The target is an HTH asnC-type domain-containing protein.

Target sequence: MHDTYRPDAADRKLLDLLQTNARITIEALSEAAGLSTSATHRRLQRLRDQRIILGDIAVLDPRKLGNPITLLVELELERDRPELMPALQAWIAATPSVQQAWQVTGRGDLMLVVVAGSVEDFDALMERMMEHNRNIRKFTTSVALKTLKRGLRLPLPQAG

Starting minibinder: MSDEELAEMVRRELEDRMARIGYKMIEFKVRPNPDINPIFFTAIFQNVETGEIVERRVGIRVRR

Structure prediction before any mutation:
């Protein structure tokens, strides 16, 4: 729990390349990291086993898949109903349209990133959210007008 | 606070925020059933330069 994984130079190189393209070949990875293919394979397996690499996903182009609406939803919660928080968290986890959710230190208590196929879908989702989660006092939406950057890349700690 | 006061507060806050980025409010709607809690608000804005229409929503659970 206190241990921060610090990649060595080879692991750093593998992780950087995989964050750019998970379909890169073992041969290209080995060459870039200065390792044999067998050593590269062992390192990759260890990184997955240790859950440094959590998985692989396809990155889709929203403009070619219906150009859905992205909304940032700020939630303010009732302070006197903490027993309802686990149910809200479960609802969030089970709701695919909620792409991300963060507990924040700013104005609201939670910040959600919601992706909806239409305004009507979003409205229905907000109604269900409020109905099923009675500890939500208020939501306020901001519509994302233009996608300037959208990604999951993680900056890596320095090699130890 | 009355529902009218709440609506005015929501309307003003949204109008002020959007004006800073070049949008004017052209419509503000409260969901028509006054007995329903939470109260839902929809504000419709138009970009003053491009004419682009965007909508923002607020839902508030009112303690009665």
């Amino acid at each position: 729990m206190h241990d921060t994984y610090r990649p060595d130079a080879a692991d750093r190189k593998l992780l950087d390349l995989l964050q750019t393209n998970a379909r890169i070949t073992i041969e290209a990875l080995s060459e870039a990291a200065g390792l044999s293919t067998s050593a590269t394979h062992r390192r990759l397996q260890r990184l997955r086993d240790q859950r440094i690499i959590l998985g692989d996903i396809a990155v889709l182009d929203p403009r070619k898949l219906g150009n859905p609406i992205t909304l940032l939803v700020e939630l303010e919660l009732e302070r006197d109903r903490p027993e309802l928080m686990p149910a809200l968290q479960a609802w969030i986890a089970a709701t695919p349209s909620v792409q991300q959710a963060w507990q924040v230190t700013g104005r609201g208590d939670l910040m959600l990133v919601v992706v909806a196929g239409s305004v009507e879908d979003f409205d229905a989702l907000m109604e269900r959210m409020m109905e099923h989660n009675r500890n939500i006092r208020k939501f306020t939406t901001s519509v994302a007008l233009k996608t300037l950057k959208r990604g999951l890349r993680l900056p890596l700690p320095q090699a130890g | 606070m009355s529902d009218e006061e709440l609506a005015e507060m929501v309307r003003r806050e949204l109008e002020d925020r959007m004006a800073r980025i070049g949008y004017k409010m052209i419509e503000f709607k409260v969901r028509p059933n006054p007995d329903i809690n939470p109260i839902f608000f929809t504000a419709i804005f138009q970009n003053v330069e491009t004419g682009e229409i965007v909508e923002r929503r607020v839902g508030i659970r009112v303690r009665r």

All structures and binding outcomes here are computed predictions, and none is measured.

## Trial 1: R17W/R61Q

R17W/R61Q scores far below the starting design, the initial reference. On the binder's third strand, Arg61 hydrogen-bonds to the target backbone at Met130, Asn133, Arg134 and Ile136, while helical Arg17 sits near the target's like-charged Arg107. The variant cannot be placed reliably. The shorter, neutral glutamine may fail to replace those bonds, though either change could be responsible.

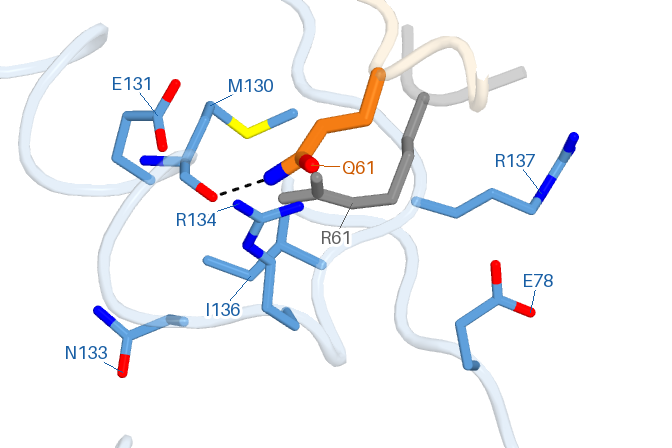
R61Q near target Met130, Asn133 and Ile136, with the old side chain gray, the new one orange and target residues blue. Throughout, dashed lines are the polar contacts of just the one model drawn; the discussion ignores those that don't recur across predictions.

## Trial 2: R31Y/R61W

R31Y/R61W is predicted to bind far worse, with no dependable binding geometry. The binder's first-strand Arg31 only grazes target Glu127, so suspicion falls on position 61, where a rigid indole probably cannot reproduce arginine's fan of hydrogen bonds.

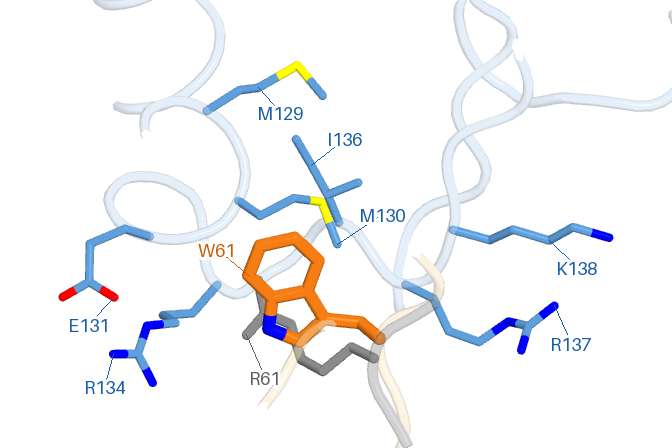
R61W, overlaid on the reference pose, near target Met130, Arg134 and Arg137.

## Trial 3: F40Y/E55M/G59P

F40Y/E55M/G59P greatly underperforms in silico, and its placement is uncertain. In the reference, second-strand Phe40 rests against target Glu127, Met130 and Phe139, and third-strand Glu55 brushes target Val119 and Val143. Binder Gly59 pairs backbone to backbone with target Phe139. Proline lacks the amide hydrogen used in strand pairing, making it a plausible but unproven culprit.

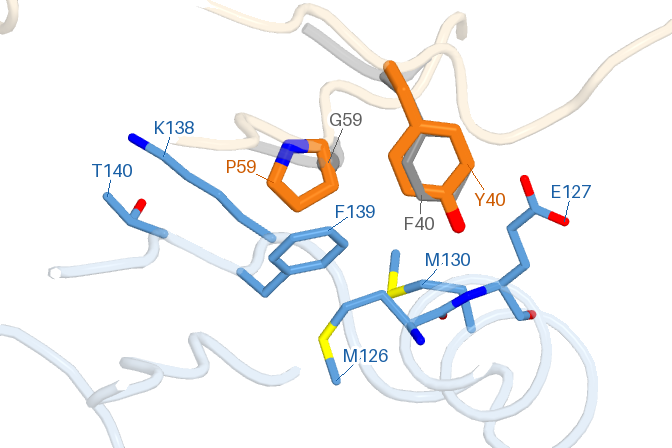
F40Y/G59P, overlaid on the reference pose, beside target Met130 and Phe139.

## Trial 4: P38W

P38W scores about level with the reference and is not kept. On the binder's second strand, Pro38 touches target Met130, and tryptophan also reaches Glu127 and Phe139. However, binder Arg61 loses its bond to target Asn133, and binder Arg63 its salt bridge to Asp80, perhaps cancelling the gain.

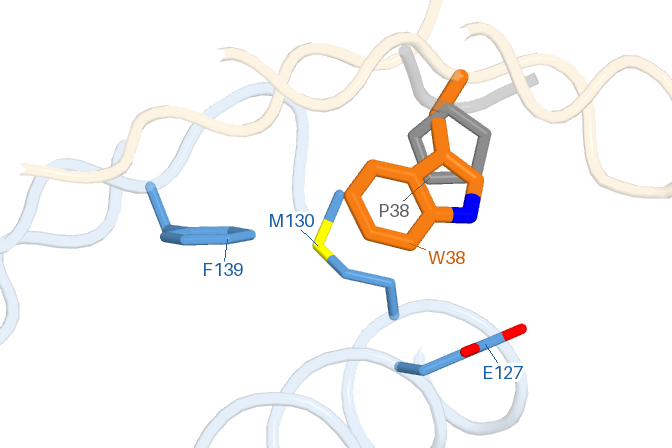
P38W with target Glu127, Met130 and Phe139.

## Trial 5: F40K/E55V/G59L

F40K/E55V/G59L is predicted to diminish binding, and the new contacts are unresolved. Lysine puts a charge where the binder's ring met the nonpolar target residues Met130 and Phe139, while leucine may crowd the paired strands. Neither effect can be separated from that of Val55.

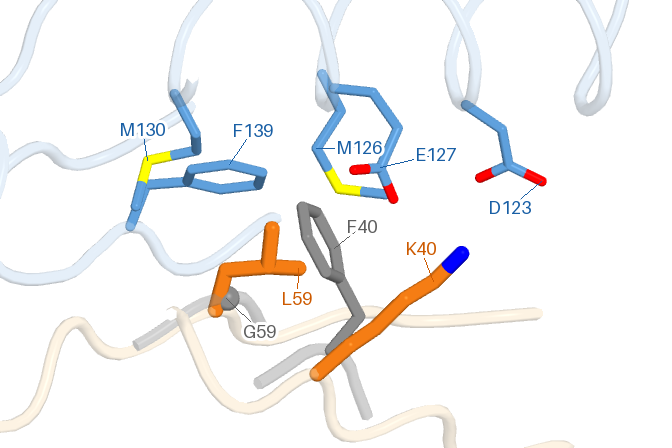
F40K/G59L near target Met126, Met130 and Phe139.

## Trial 6: F40W/V58I

With F40W/V58I, predicted binding is essentially unchanged, so the reference stays. Binder Trp40 keeps target Phe139 but trades Glu127 and Met130 for Asp123 and Met126. On the third strand, Ile58 adds target Lys138 to valine's contact with Thr140. Other contacts come and go, including a lost salt bridge from binder Glu13 to target Arg107. Together, these larger hydrophobic residues seem tolerated without benefit.

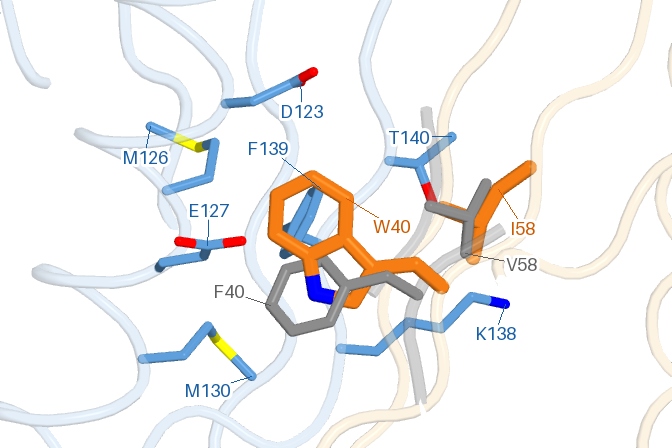
F40W/V58I with target Met126, Lys138, Phe139 and Thr140.

## Trial 7: R56L/G59W/R61W

R56L/G59W/R61W scores far below the reference and yields no trustworthy complex. All three changes lie on the binder's pairing strand, where Arg56 hydrogen-bonds to target Ser142 and the Thr141 backbone. Losing both arginines' polar groups could hurt, as could the bulk at position 59.

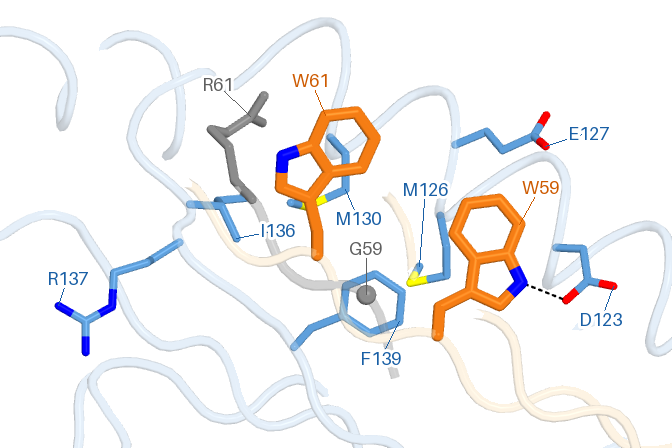
G59W/R61W near target Met130, Arg137 and Phe139.

## Trial 8: I60R

I60R underperforms in silico. The binder's third-strand Ile60 lies against target Lys138, whose long hydrocarbon stem suits a nonpolar neighbour. Arginine may introduce charge repulsion there, although its position cannot be modelled with confidence.

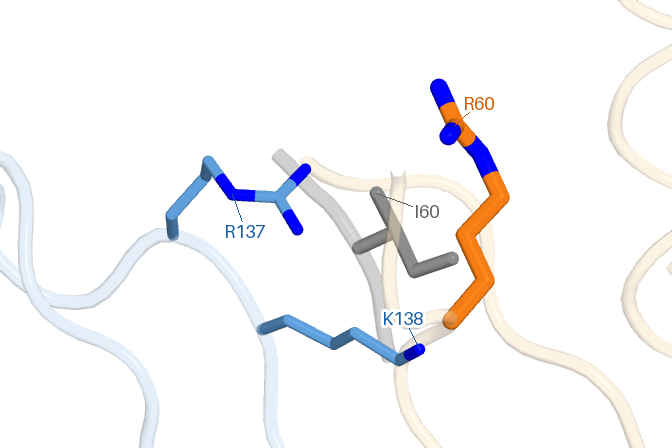
I60R, overlaid on the reference pose, beside target Arg137 and Lys138.

## Trial 9: V54Y/R61E

V54Y/R61E is predicted to diminish binding sharply, leaving the binder's position unclear. Third-strand Val54 originally touches target Leu145, where tyrosine may fit poorly. Glutamate at binder position 61 is the stronger suspect, since its carboxylate cannot donate hydrogen bonds to backbone carbonyls.

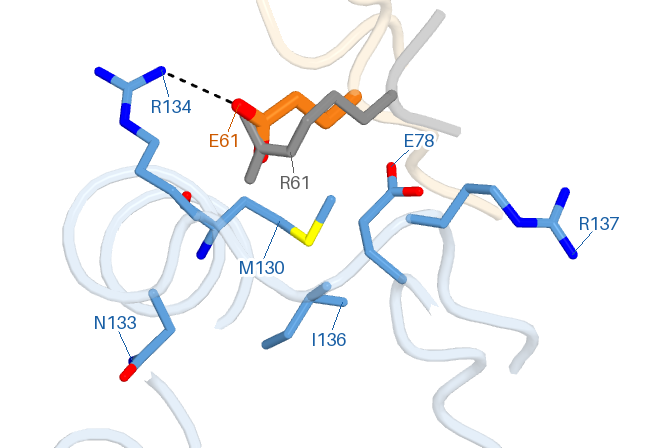
R61E near target Met130, Asn133, Arg134 and Ile136.

## Trial 10: R56Y

R56Y alone is predicted to bind far worse. No reliable arrangement emerges, but a stiff aromatic ring seems a poor substitute for the flexible binder arginine that reaches target Thr141 and Ser142.

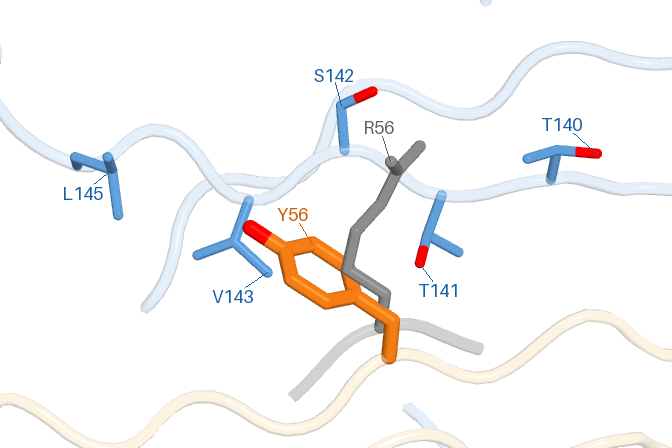
R56Y, overlaid on the reference pose, near target Thr141 and Ser142.

## Trial 11: R56H/R61D

R56H/R61D heavily underperforms in silico, with its contacts left uncertain. Both binder arginines bond to the target backbone, and both replacements are shorter. The pair probably loosens two attachment points along the same strand.

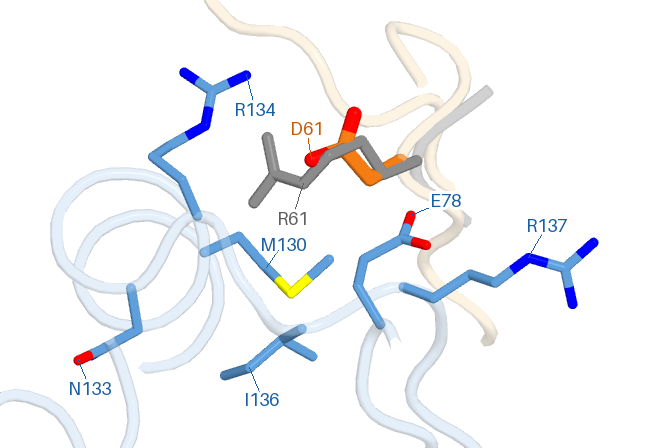
R61D near target Asn133, Arg134 and Ile136.

## Trial 12: R57S

R57S outperforms the reference in silico and takes its place. The binder's third-strand Arg57 lies against target Phe122 and forms a salt bridge with Asp123. Serine gives up both while keeping the backbone bonds to target Thr141. Binder Glu55 also now sits near the like-charged Asp123, and binder Arg63 loses target Asp80. These contacts do not explain the improvement.

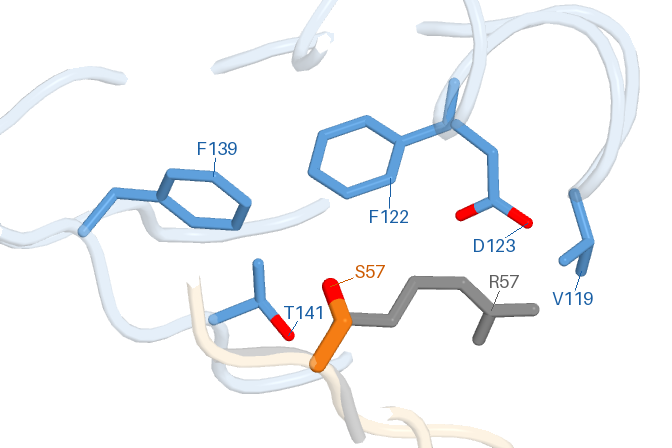
R57S with target Phe122, Asp123 and Thr141.

## Trial 13: R56S

R56S scores far below the new reference, which carries Ser57. Binder Arg56 still bonds to the target's Thr141 backbone in that design, whereas the variant has no well-defined fit. Since tyrosine also fares poorly here, arginine's combination of reach and charge may be what matters.

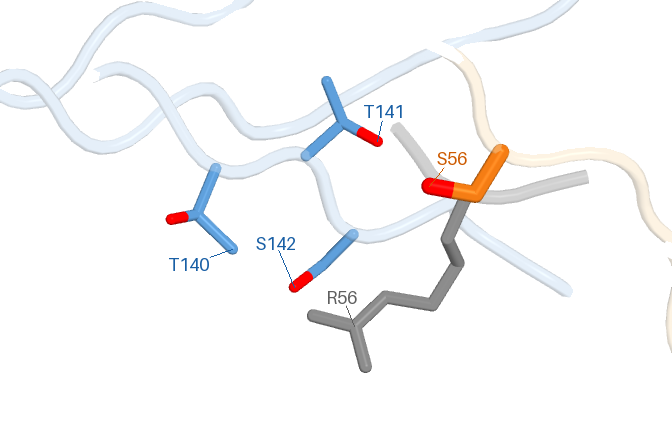
R56S, overlaid on the reference pose, beside target Thr140, Thr141 and Ser142.

## Trial 14: R31L/R61N

R31L/R61N is predicted to bind much worse and cannot be positioned reliably. In the current reference, binder Arg31 forms a salt bridge with target Glu127, which leucine cannot make. Asparagine is probably too short to rebuild the backbone network of binder Arg61, so both changes may contribute.

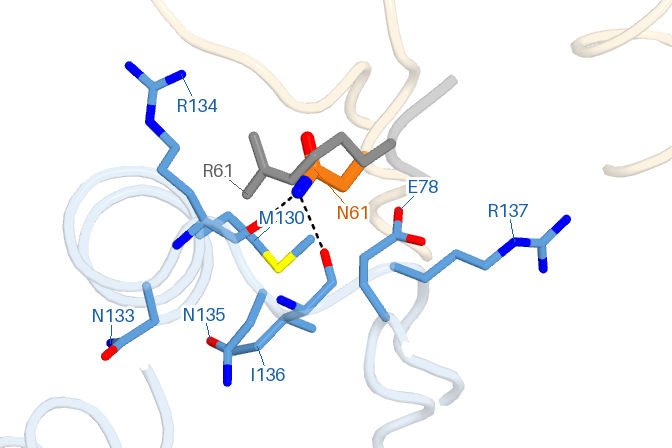
R61N near target Met130, Asn133 and Ile136.

## Trial 15: N33R/P38V

N33R/P38V is predicted to boost binding greatly, and both changes join Ser57 in the reference. First-strand Asn33 has no lasting target contact, but arginine reaches Glu131 on the target helix to form a salt bridge. Binder Val38 keeps proline's contact with target Met130, and Ile36 in the binder's loop now also meets Glu131. Charge pairing and valine's preference for strands could both help, but neither is tested alone.

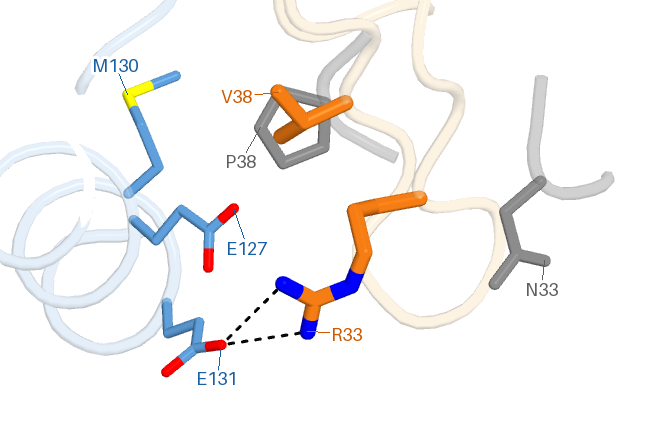
N33R/P38V with target Glu127, Met130 and Glu131.

## Trial 16: R56S/G59Y

R56S/G59Y underperforms by a wide margin in silico. Binder Ser56 retains a bond to the target's Thr141 backbone. Tyr59 preserves strand pairing, bonds to target Asp123 and nestles against Met126, Met130 and Phe139, but binder Phe40 loses Phe139. The two binder rings may compete for space. However, R56S was already very costly alone, so tyrosine's own effect is unknown.

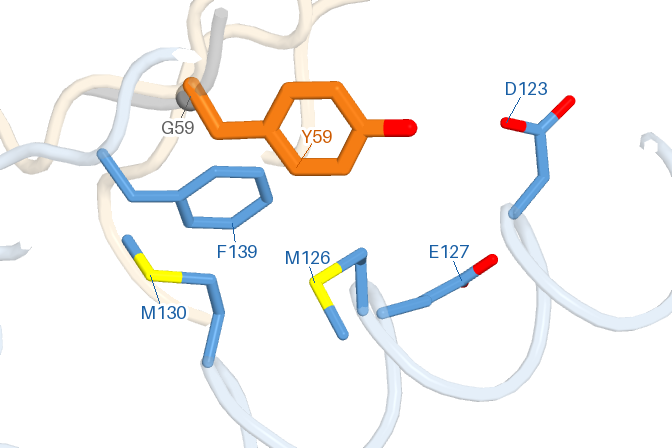
G59Y with target Asp123, Met126, Met130 and Phe139.

## Trial 17: R17E/Y23F/I44T

R17E/Y23F/I44T scores above the reference, and all three changes carry forward. On the binder's first strand, Phe23 touches target Leu145 as tyrosine did. Binder positions 17, in the helix, and 44, in the second strand, make no persistent target contact before or after. Binder Ile36 gains contact with target Met130, hinting at an indirect adjustment, but the cause remains unclear.

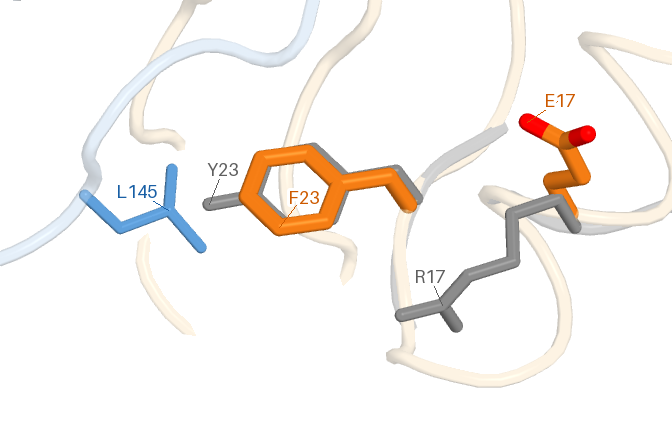
R17E/Y23F with target Leu145.

## Trial 18: F40A/V58F

F40A/V58F is predicted to bind far worse. Alanine loses the contacts that binder Phe40 made with target Glu127, Met130 and Phe139, and binder Arg31 loses its salt bridge to Glu127. Phe58 meets target Lys138 and Thr140 just as valine did, so the missing ring at position 40 is the likelier cause.

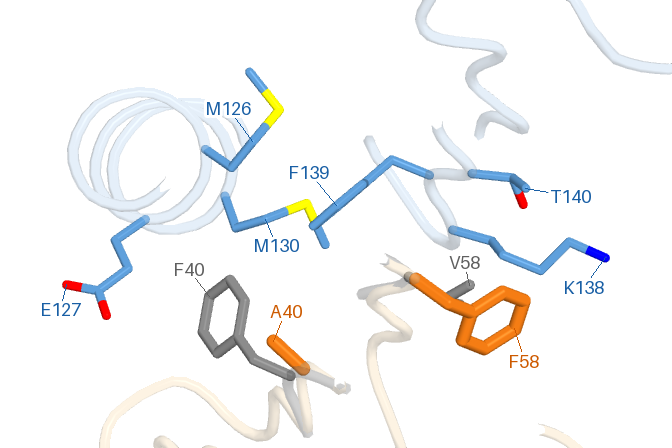
F40A/V58F with target Met130, Lys138, Phe139 and Thr140.

## Trial 19: R33N/R61W

R33N/R61W scores below the reference. Binder Arg33 now bridges to both target Glu127 and Glu131, and asparagine holds neither. Trp61 keeps the main-chain pairing and contact with target Arg137 but loses arginine's other hydrogen bonds. Either loss could account for the decline.

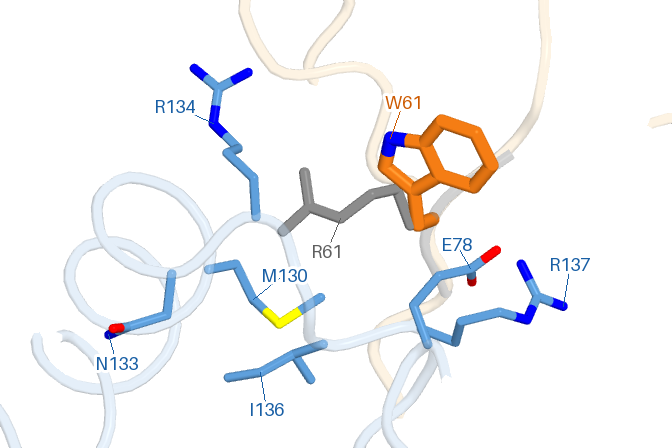
R61W with target Met130, Arg134, Ile136 and Arg137.

## What the target wants

The best design comes from trial 17. It carries R17E/Y23F/N33R/P38V/I44T/R57S, has a confidently modelled interface and is predicted to bind far better than the start.

Final sequence: MSDEELAEMVRRELEDEMARIGFKMIEFKVRPRPDINVIFFTATFQNVETGEIVERSVGIRVRR

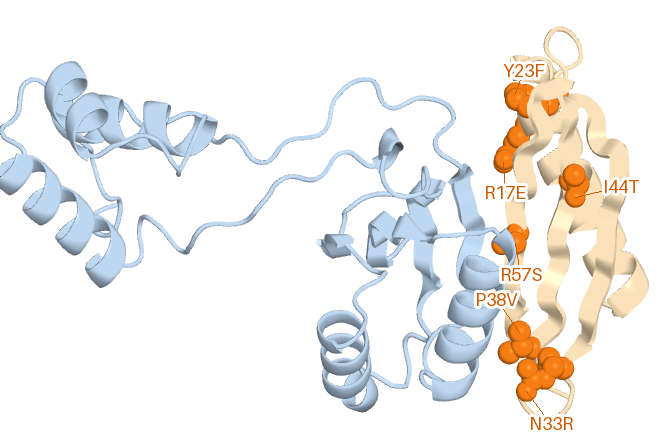
The final complex, with the target pale blue, the binder pale orange and side chains that differ from the start as orange spheres.

The predictions favor a binder strand whose backbone at positions 57, 59 and 61 pairs with target Thr141, Phe139 and Arg137. Along it, they favor arginines at 56 and 61 to hydrogen-bond with the target backbone, though Arg61 is only ever replaced alongside other changes. Serine is preferred to arginine at 57, glycine is the safest choice at 59, and nonpolar Val58 and Ile60 suit the stem of target Lys138.

Against the target helix, the favored binder places an aromatic residue at 40 beside target Met130 and the neighbouring strand's Phe139. Binder Ile36 and Val38 add nonpolar cover over Met130, while Arg31 and Arg33 complement target Glu127 and Glu131.

The predictions argue against replacing binder Arg56 or Arg61 and against arginine at 60. On evidence from combined changes only, they also disfavor alanine or lysine at 40 and proline or bulky residues at 59. Extra contacts from a larger side chain do not by themselves promise better predicted binding.